The target was small ribosomal subunit protein bS6.

Target sequence: MFAREYELVFVLRPDLEEDEVDAMRARTEKIIAERNGTPLRVDDWGKRRLAYDIQKYGKGQFLLVNYLGTPEIVDELERILRIEDSCLRFLTVKLSDRVDVDTRVAEEEVRAAAVAAREAEAADAVKTDGGKEAGSGSDSGAEARA

Starting binder sequence: HQTRAERFREGARLVAVALLEALAQYDDDLGNRAEIVLRMPGDDSERSLYTADVRLADGTEHTFRYVIDADGTVRLLPQ

Computed backbone of the complex, before any changes:
Amino acid sequence: MFAREYELVFVLRPDLEEDEVDAMRARTEKIIAERNGTPLRVDDWGKRRLAYDIQKYGKGQFLLVNYLGTPEIVDELERILRIEDSCLRFLTVKLSDRVDVDTRVAEEEVRAAAVAAREAEAADAVKTDGGKEAGSGSDSGAEARA
Amino acid sequence: HQTRAERFREGARLVAVALLEALAQYDDDLGNRAEIVLRMPGDDSERSLYTADVRLADGTEHTFRYVIDADGTVRLLPQ
């Protein structure tokens, strides 16, 4: 099965709470999925300075959504974001007119697994550096357990 | 080492942000109605040179060229 591939970037007001940002992210993913598209990757880049003020804001919260779908999905996402008061700006770019959905999903799964493995390795390095070696039974006060 | 497709996709994220800011100066509606197509270079291997074809809501068309450096940085080139 083939689809088109897009990247959507949208910028939300910096004064939104984390749960409001998460709700907007979930809303975009739901729109894509309900219309038989495939969200591939969603990144929250957080608050970033804007090169130009938008509606008197100097910062915005950036979300990036990579997905497979159709022009109709693009139209609906942009329609929603255009009328959304919390959304300062958005842009969709098309990366391909035709990708095999299963192949692209598998590629993204590999990428995400590699990132997760790298993050796990970094976390283990911190844990190893910061953790005292507490032998198996360490004296945390529970040593008397039978 | 990324594949060419992976590099293109990572660069697309960065160029989308760069264009989002650049197009704000062109469109009274904050650039929200642009249609943008990114193209990976073809087999012609001088091909760190990518294109972004932009069509604004008023029908005006632009082509931006950009490169993705070895460290993954995106640079929009002057026309």
């Amino acid at each position: 099965m083939f689809a088109r591939e897009y990247e959507l970037v949208f910028v939300l007001r910096p004064d939104l709470e984390e749960d409001e940002v998460d709700a907007m992210r979930a809303r975009t993913e739901k729109i894509i999925a309900e219309r038989n598209g495939t969200p591939l990757r969603v990144d929250d880049w957080g608050k970033r300075r804007l090169a130009y003020d938008i509606q008197k804001y100097g910062k915005g919260q950036f979300l990036l959504v990579n997905y497979l779908g159709t022009p109709e999905i693009v139209d609906e996402l942009e329609r929603i974001l255009r009328i959304e008061d919390s959304c300062l700006r958005f842009l969709t770019v098309k990366l391909s007119d035709r990708v095999d959905v299963d192949t692209r999903v598998a590629e993204e799964e590999v990428r995400a697994a590699a990132v997760a493995a790298r993050e796990a390795e970094a976390a283990d390095a911190v844990k190893t550096d910061g953790g005292k070696e507490a032998g198996s039974g360490s004296d945390s006060g529970a040593e008397a357990r039978a | 080492h990324q594949t060419r497709a992976e590099r293109f996709r990572e660069g697309a994220r960065l160029v989308a942000v760069a264009l989002l800011e650049a197009l704000a100066q062109y469109d009274d509606d904050l650039g929200n109605r642009a249609e943008i197509v990114l193209r990976m270079p073809g087999d012609d291997s001088e091909r760190s040179l990518y294109t972004a074809d932009v069509r604004l809501a008023d029908g005006t068309e632009h082509t931006f060229r950009y490169v993705i450096d070895a460290d993954g940085t995106v640079r929009l080139l002057p026309q």

All complexes of binder and target were modeled, and the binding outcomes drawn from them are predictions rather than measurements.

In the first round, the predicted verdict on A12M with L30Q was reduced binding relative to the starting design, which remained the baseline. Met12, in the binder's first helix, lay against target Leu95 as alanine had, while position 30, in the second helix, had no stable target contact in either form. Binder Phe8, Ala16 and Asn32 lost their packing with target Leu95, Val93 and Phe90, respectively. The larger methionine may have displaced the helix, but its effect could not be separated from that of L30Q.

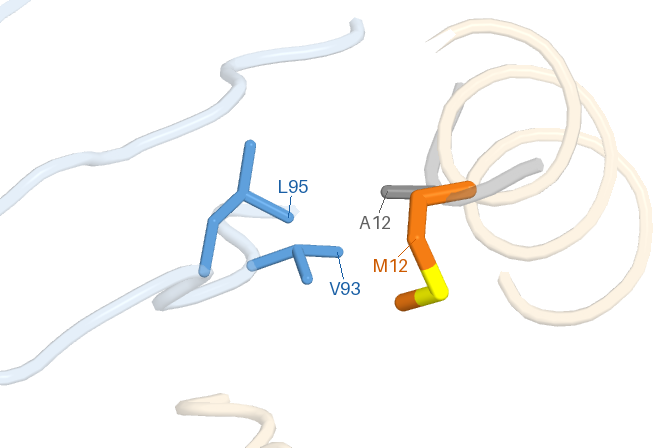
The A12M replacement beside target Val93 and Leu95, with the old side chain in gray, the new one in orange and target residues in blue. Throughout, dashed lines are the polar contacts of just the one model drawn; the text follows the consensus of the predictions, so the two can differ.

Round 2 tested D28E, and predicted binding moved in neither direction. Neither aspartate nor glutamate at this second-helix position held a consistent contact with the target. Lengthening the side chain while keeping its negative charge apparently added nothing, and the baseline was retained.

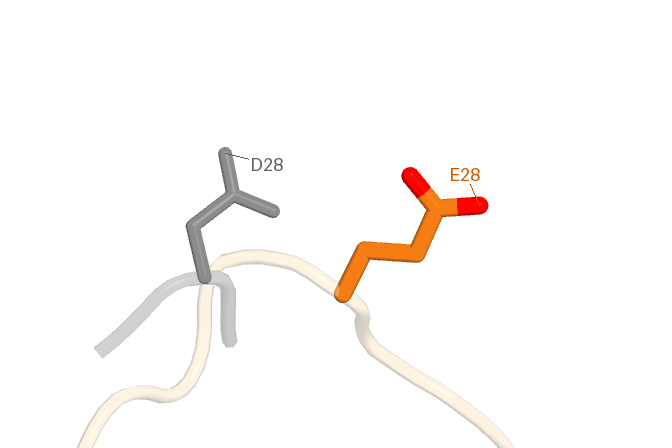
The D28E replacement, with the old binder superimposed on the new pose and no target residue near enough to draw.

Round 3 introduced I36V in the binder's first strand, and the computed outcome was an improvement in binding. Valine preserved isoleucine's packing against target Leu91 and Val93 and its backbone hydrogen bond with target Lys94. Binder Leu23 also came into contact with target Leu91. Trimming the side chain while keeping a branched, strand-favoring shape may have let the first helix settle closer to this hydrophobic patch. The Val36 design became the baseline.

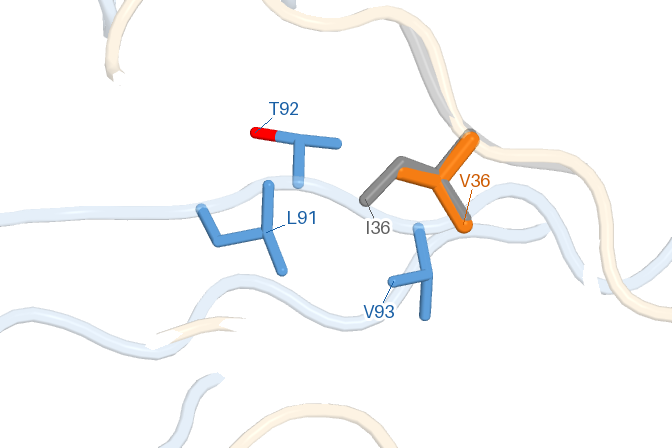
The I36V replacement with target Leu91, Thr92 and Val93.

For R9S, in round 4, predicted binding was steady. Binder Arg9, in the first helix, had rested against target Leu95 and Arg104 and formed a salt bridge with target Glu107. Serine only grazed target Glu5 and Arg104. Elsewhere, binder Leu38 gained contact with target Leu95, and binder Ala16 left target Val93. Relief of the repulsion between the arginines may have offset the lost salt bridge. The baseline kept Arg9.

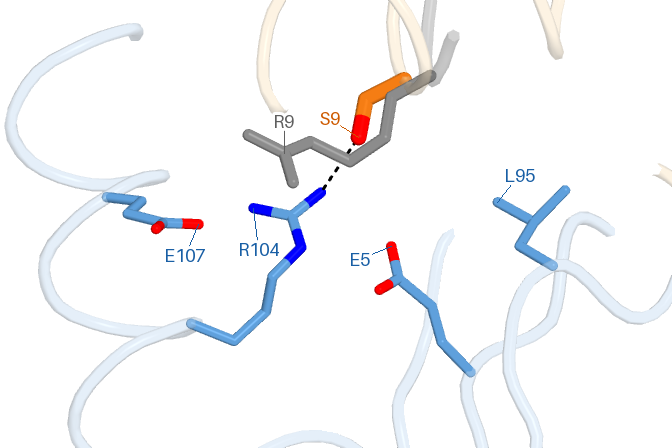
The R9S replacement with target Glu5, Leu95, Arg104 and Glu107.

The verdict on R13L with L38S, in round 5, was sharply reduced predicted binding. Binder Arg13, in the first helix, had formed salt bridges with target Glu7 and Asp43 and a hydrogen bond to the backbone of target Leu64. Binder Leu38, in the first strand, had covered target Val93 and paired its backbone with that of target Lys94. The variant could not be placed reliably on the target, so its contacts were unknown and neither replacement could be singled out. Both were discarded.

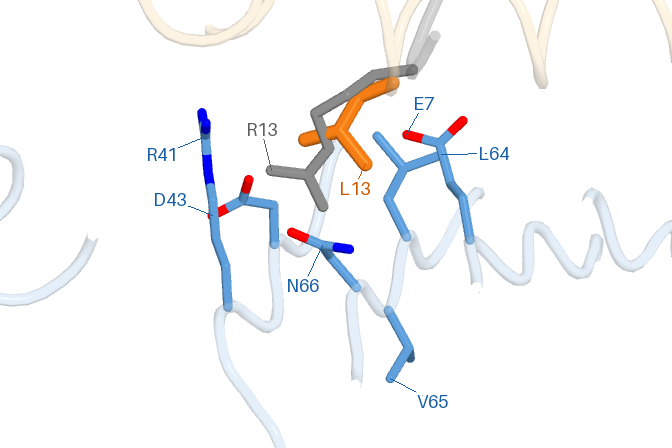
The R13L replacement with target Glu7, Arg41, Asp43 and Leu64 through Asn66.

Round 6 examined R13S alone, with no clear shift in expected binding. Serine gave up the arginine's salt bridges but hydrogen-bonded to target Glu7 and met target Trp45. Binder Glu10 also lost its salt bridge with target Arg41. The new contacts, together with removal of a positive charge near that arginine, may have compensated. Binder Arg13 thus appeared dispensable, although it stayed in the baseline.

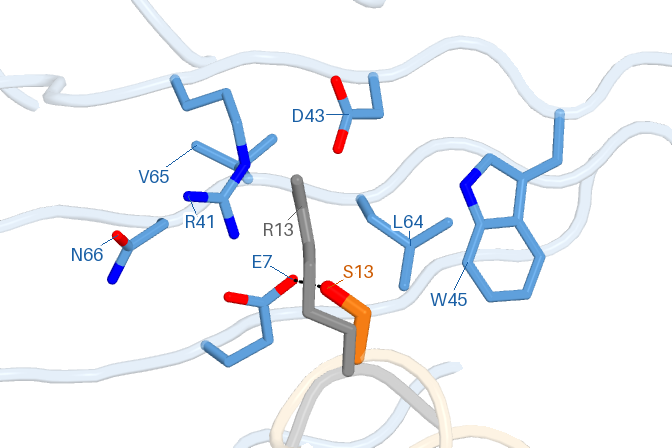
The R13S replacement with target Glu7, Arg41, Asp43, Trp45 and Leu64 through Asn66.

In round 7, G31T and N32Q were made in the second helix, and the result was a gain in predicted binding. Gln32 lay against target Phe90, as asparagine had, and its backbone acquired a hydrogen bond to target Arg82. Binder Ala24 also reached target Tyr52. Thr31, like the glycine before it, made no persistent target contact, though it may have restricted a flexible stretch of backbone. The individual contributions were unresolved, and both replacements joined Val36 in the new baseline.

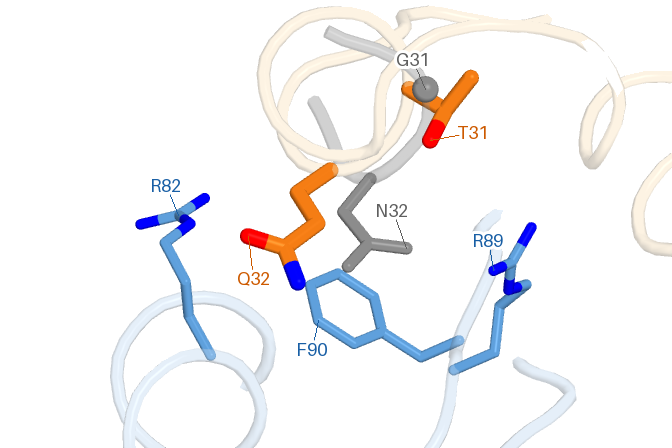
The N32Q and G31T replacements with target Arg82, Arg89 and Phe90.

For L23N, in round 8, modeled binding was much lower. Leu23, in the binder's first helix, had packed against target Leu91, whereas asparagine merely brushed target Arg89. Binder Ala12, Ala24 and Gln32 lost their packing with target Leu95, Tyr52 and Phe90, although binder Val17 and Glu21 gained contacts with target Val9 and Phe62. A polar amide was probably a poor match for the hydrophobic surface that leucine had covered, and the replacement was rejected.

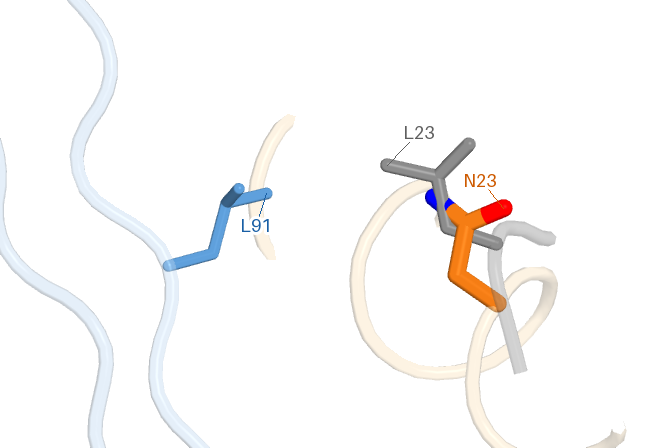
The L23N replacement with target Leu91.

Round 9 returned to D28E on the updated baseline, and the binding prediction stayed level. By this stage binder Asp28 formed a salt bridge with target Arg89. Glutamate kept that bridge and added packing against the same residue. Binder Gln32 gained packing with target Arg82, while binder Ala24 parted from target Tyr52. Either acidic side chain seemed able to supply the charge pairing, and Asp28 was kept.

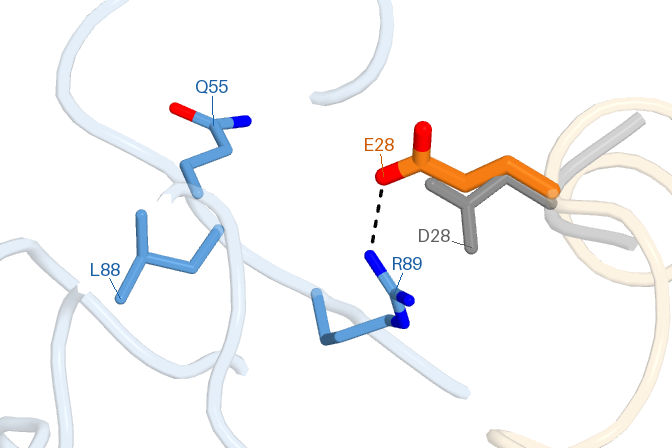
The D28E replacement with target Gln55, Leu88 and Arg89.

Round 10 combined R9K and R33Y, and the predicted outcome was a decline in binding. Lys9 reproduced the arginine's contacts with target Leu95, Arg104 and Glu107. Tyr33, in the second helix, still lay against target Arg82, now without a like charge beside it. The only contact lost elsewhere, between binder Ala24 and target Tyr52, had also disappeared without penalty in round 9. The contacts therefore did not explain the decline, and neither replacement was adopted.

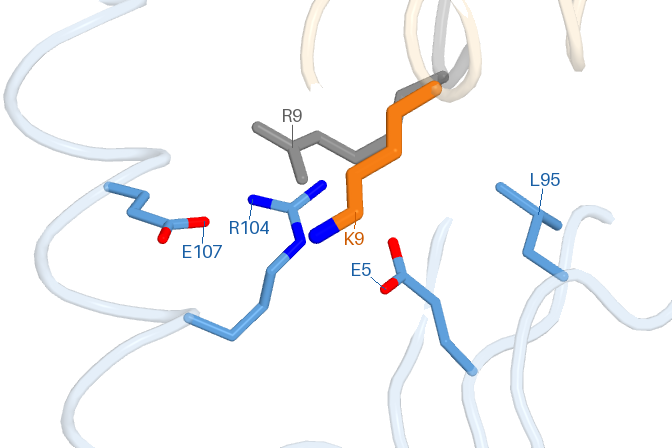
The R9K replacement with target Glu5, Leu95, Arg104 and Glu107.

With A12R, in round 11, computed binding was lower. Arginine retained alanine's contact with target Leu95 and formed a salt bridge with target Glu5, but brought its charge close to target Arg104. Binder Phe8 and Arg9 came away from target Leu95, and binder Ala16 from target Val93. Farther along the helix, binder Val17, Leu19 and Ala24 gained contacts. The Phe8 and Ala16 losses matched those of round 1, suggesting that a long side chain at position 12 shifted the helix. The baseline kept Ala12.

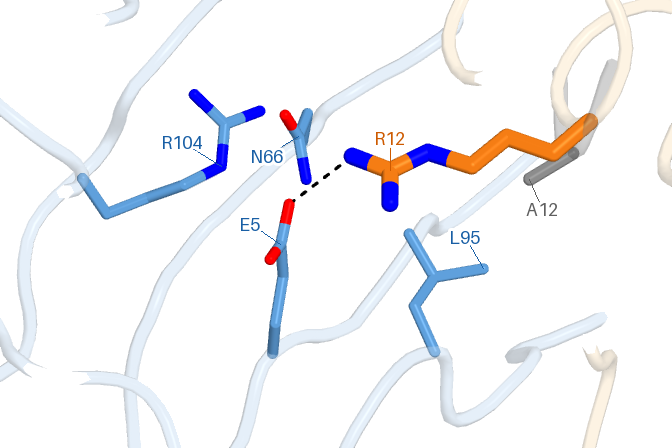
The A12R replacement with target Glu5, Asn66, Leu95 and Arg104.

In round 12, the predicted verdict on R13S with T73D was essentially unchanged binding. Ser13 again exchanged the arginine's salt bridges for a hydrogen bond to target Glu7, and it touched target Trp45 and Leu64. Binder Glu10 lost its bridge to target Arg41, while binder Ala16 reached target Val9. Position 73, in the fourth strand, had no lasting target contact before or after. The result agreed with round 6, and the baseline stood.

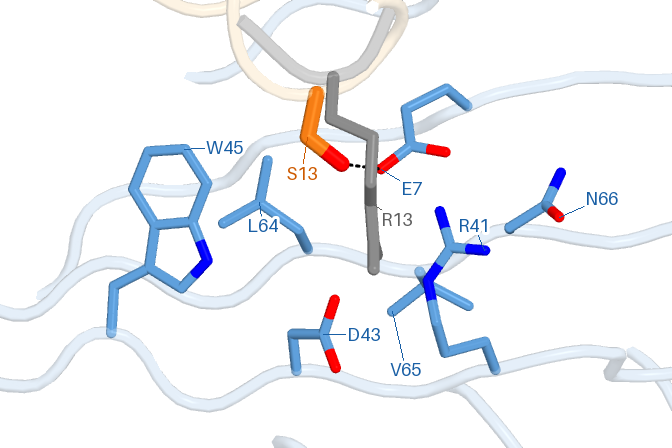
The R13S replacement among target Glu7, Arg41, Asp43, Trp45 and Leu64 through Asn66.

Round 13 paired L38M with R47E, with no net movement in predicted binding. Methionine preserved leucine's contact with target Val93 and the backbone hydrogen bond with target Lys94, as might be expected of a similarly sized hydrophobic residue. Binder position 47, in a loop, did not engage the target with either charge. The first helix lost some packing at target Leu95 and Val93 and gained some at target Val9, Leu91 and Tyr52, perhaps an even trade. Neither replacement was carried forward.

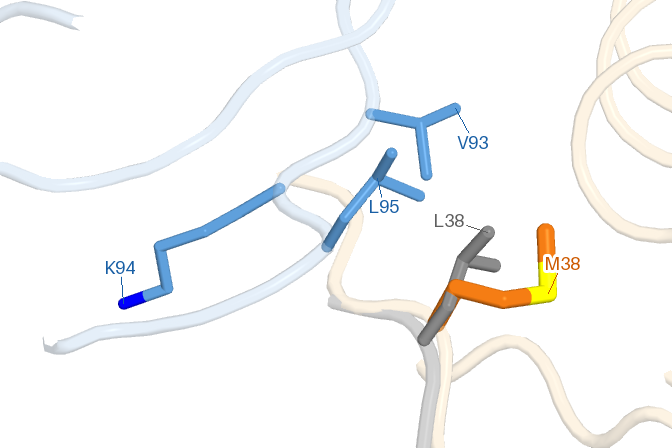
The L38M replacement with target Val93, Lys94 and Leu95.

In round 14, H1G was made at the binder's amino terminus, and the modeled outcome was no appreciable change in binding. Neither histidine nor glycine made a stable target contact, which probably accounted for the tolerance. Binder Gln25 took over from Ala24 against target Tyr52. The baseline was left as it was.

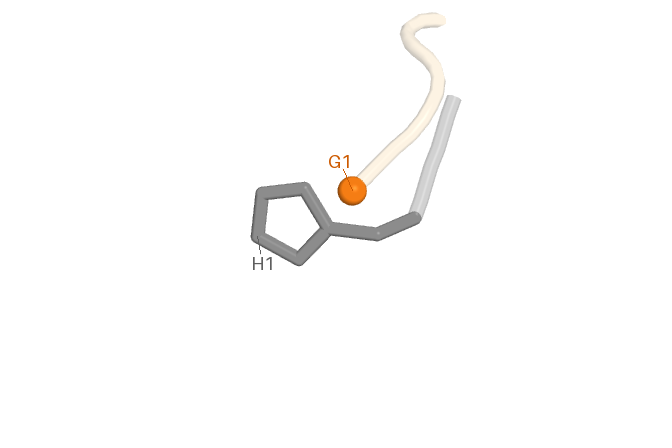
The H1G replacement, with no target residue near enough to draw.

For L14K, in round 15, expected binding held steady. Leu14, in the first helix, had rested on target Trp45, whereas lysine made only glancing contact. Binder Arg13 moved against that tryptophan, possibly making up for the leucine, and binder Ala24 lost contact with target Tyr52. Leu14 was retained.

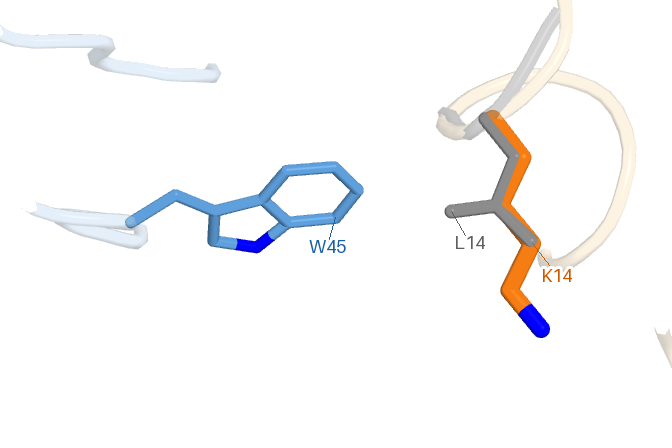
The L14K replacement with target Trp45.

The verdict on E21T with L23K, in round 16, was a large reduction in predicted binding. In the first helix, Thr21 touched target Phe62 where glutamate had touched target Ala51, and Lys23 lost leucine's contact with target Leu91 without finding another. Binder Ala12 left target Leu95, while target Arg82 lost its hydrogen bond to binder Gln32 and its packing with binder Arg33. Binder Leu19 and Gln25 gained contacts with target Leu91 and Tyr52. Round 8 pointed to the loss of hydrophobic Leu23 as the likelier cause, although E21T was never tested alone. Both replacements were dropped.

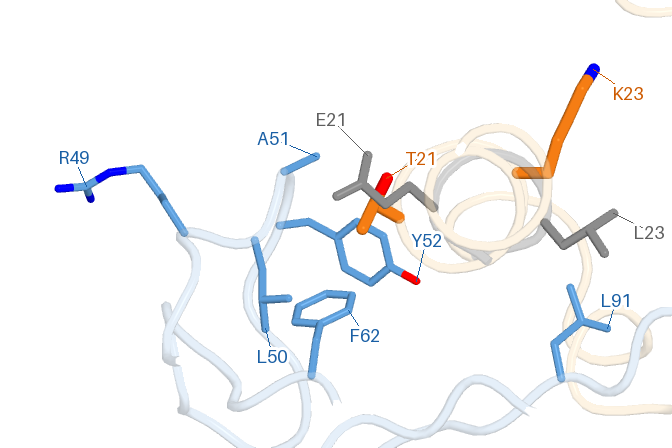
The E21T and L23K replacements with target Arg49 through Tyr52, Phe62 and Leu91.

The best design overall was the baseline set in round 7, carrying I36V, G31T and N32Q. It was predicted to bind better than the starting design, and its interface was modeled with confidence.

Final binder sequence: HQTRAERFREGARLVAVALLEALAQYDDDLTQRAEVVLRMPGDDSERSLYTADVRLADGTEHTFRYVIDADGTVRLLPQ

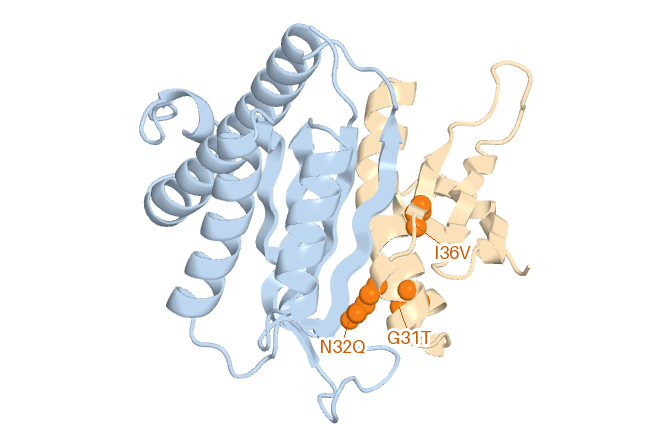
The whole final complex, with the target in pale blue, the binder in pale orange and side chains that differ from the start as orange spheres.

The predictions favored a binder that covered the target's hydrophobic strands with a helix and paired a strand of its own alongside them. On the helix, Phe8, Ala12 and Ala16 met target Leu95 and Val93, Val17 met target Trp45 and Phe62, and Leu20 and Leu23 converged on target Leu91. On the strand, positions 36 and 38 hydrogen-bonded to the backbone of target Lys94, with valine preferred to isoleucine at 36 and leucine or methionine accepted at 38. Thr31 and Gln32 were favored as a pair near target Arg82 and Phe90, and either acidic residue at binder position 28 suited target Arg89.

The salt bridges of binder Arg9 and Arg13 appeared less important, since each position tolerated serine, and position 14 tolerated lysine. The models disfavored long side chains at binder position 12, even one that gained a salt bridge, as well as the combination of R9K with R33Y. The largest predicted losses came from R13L with L38S and from designs that put a polar or charged residue in place of Leu23.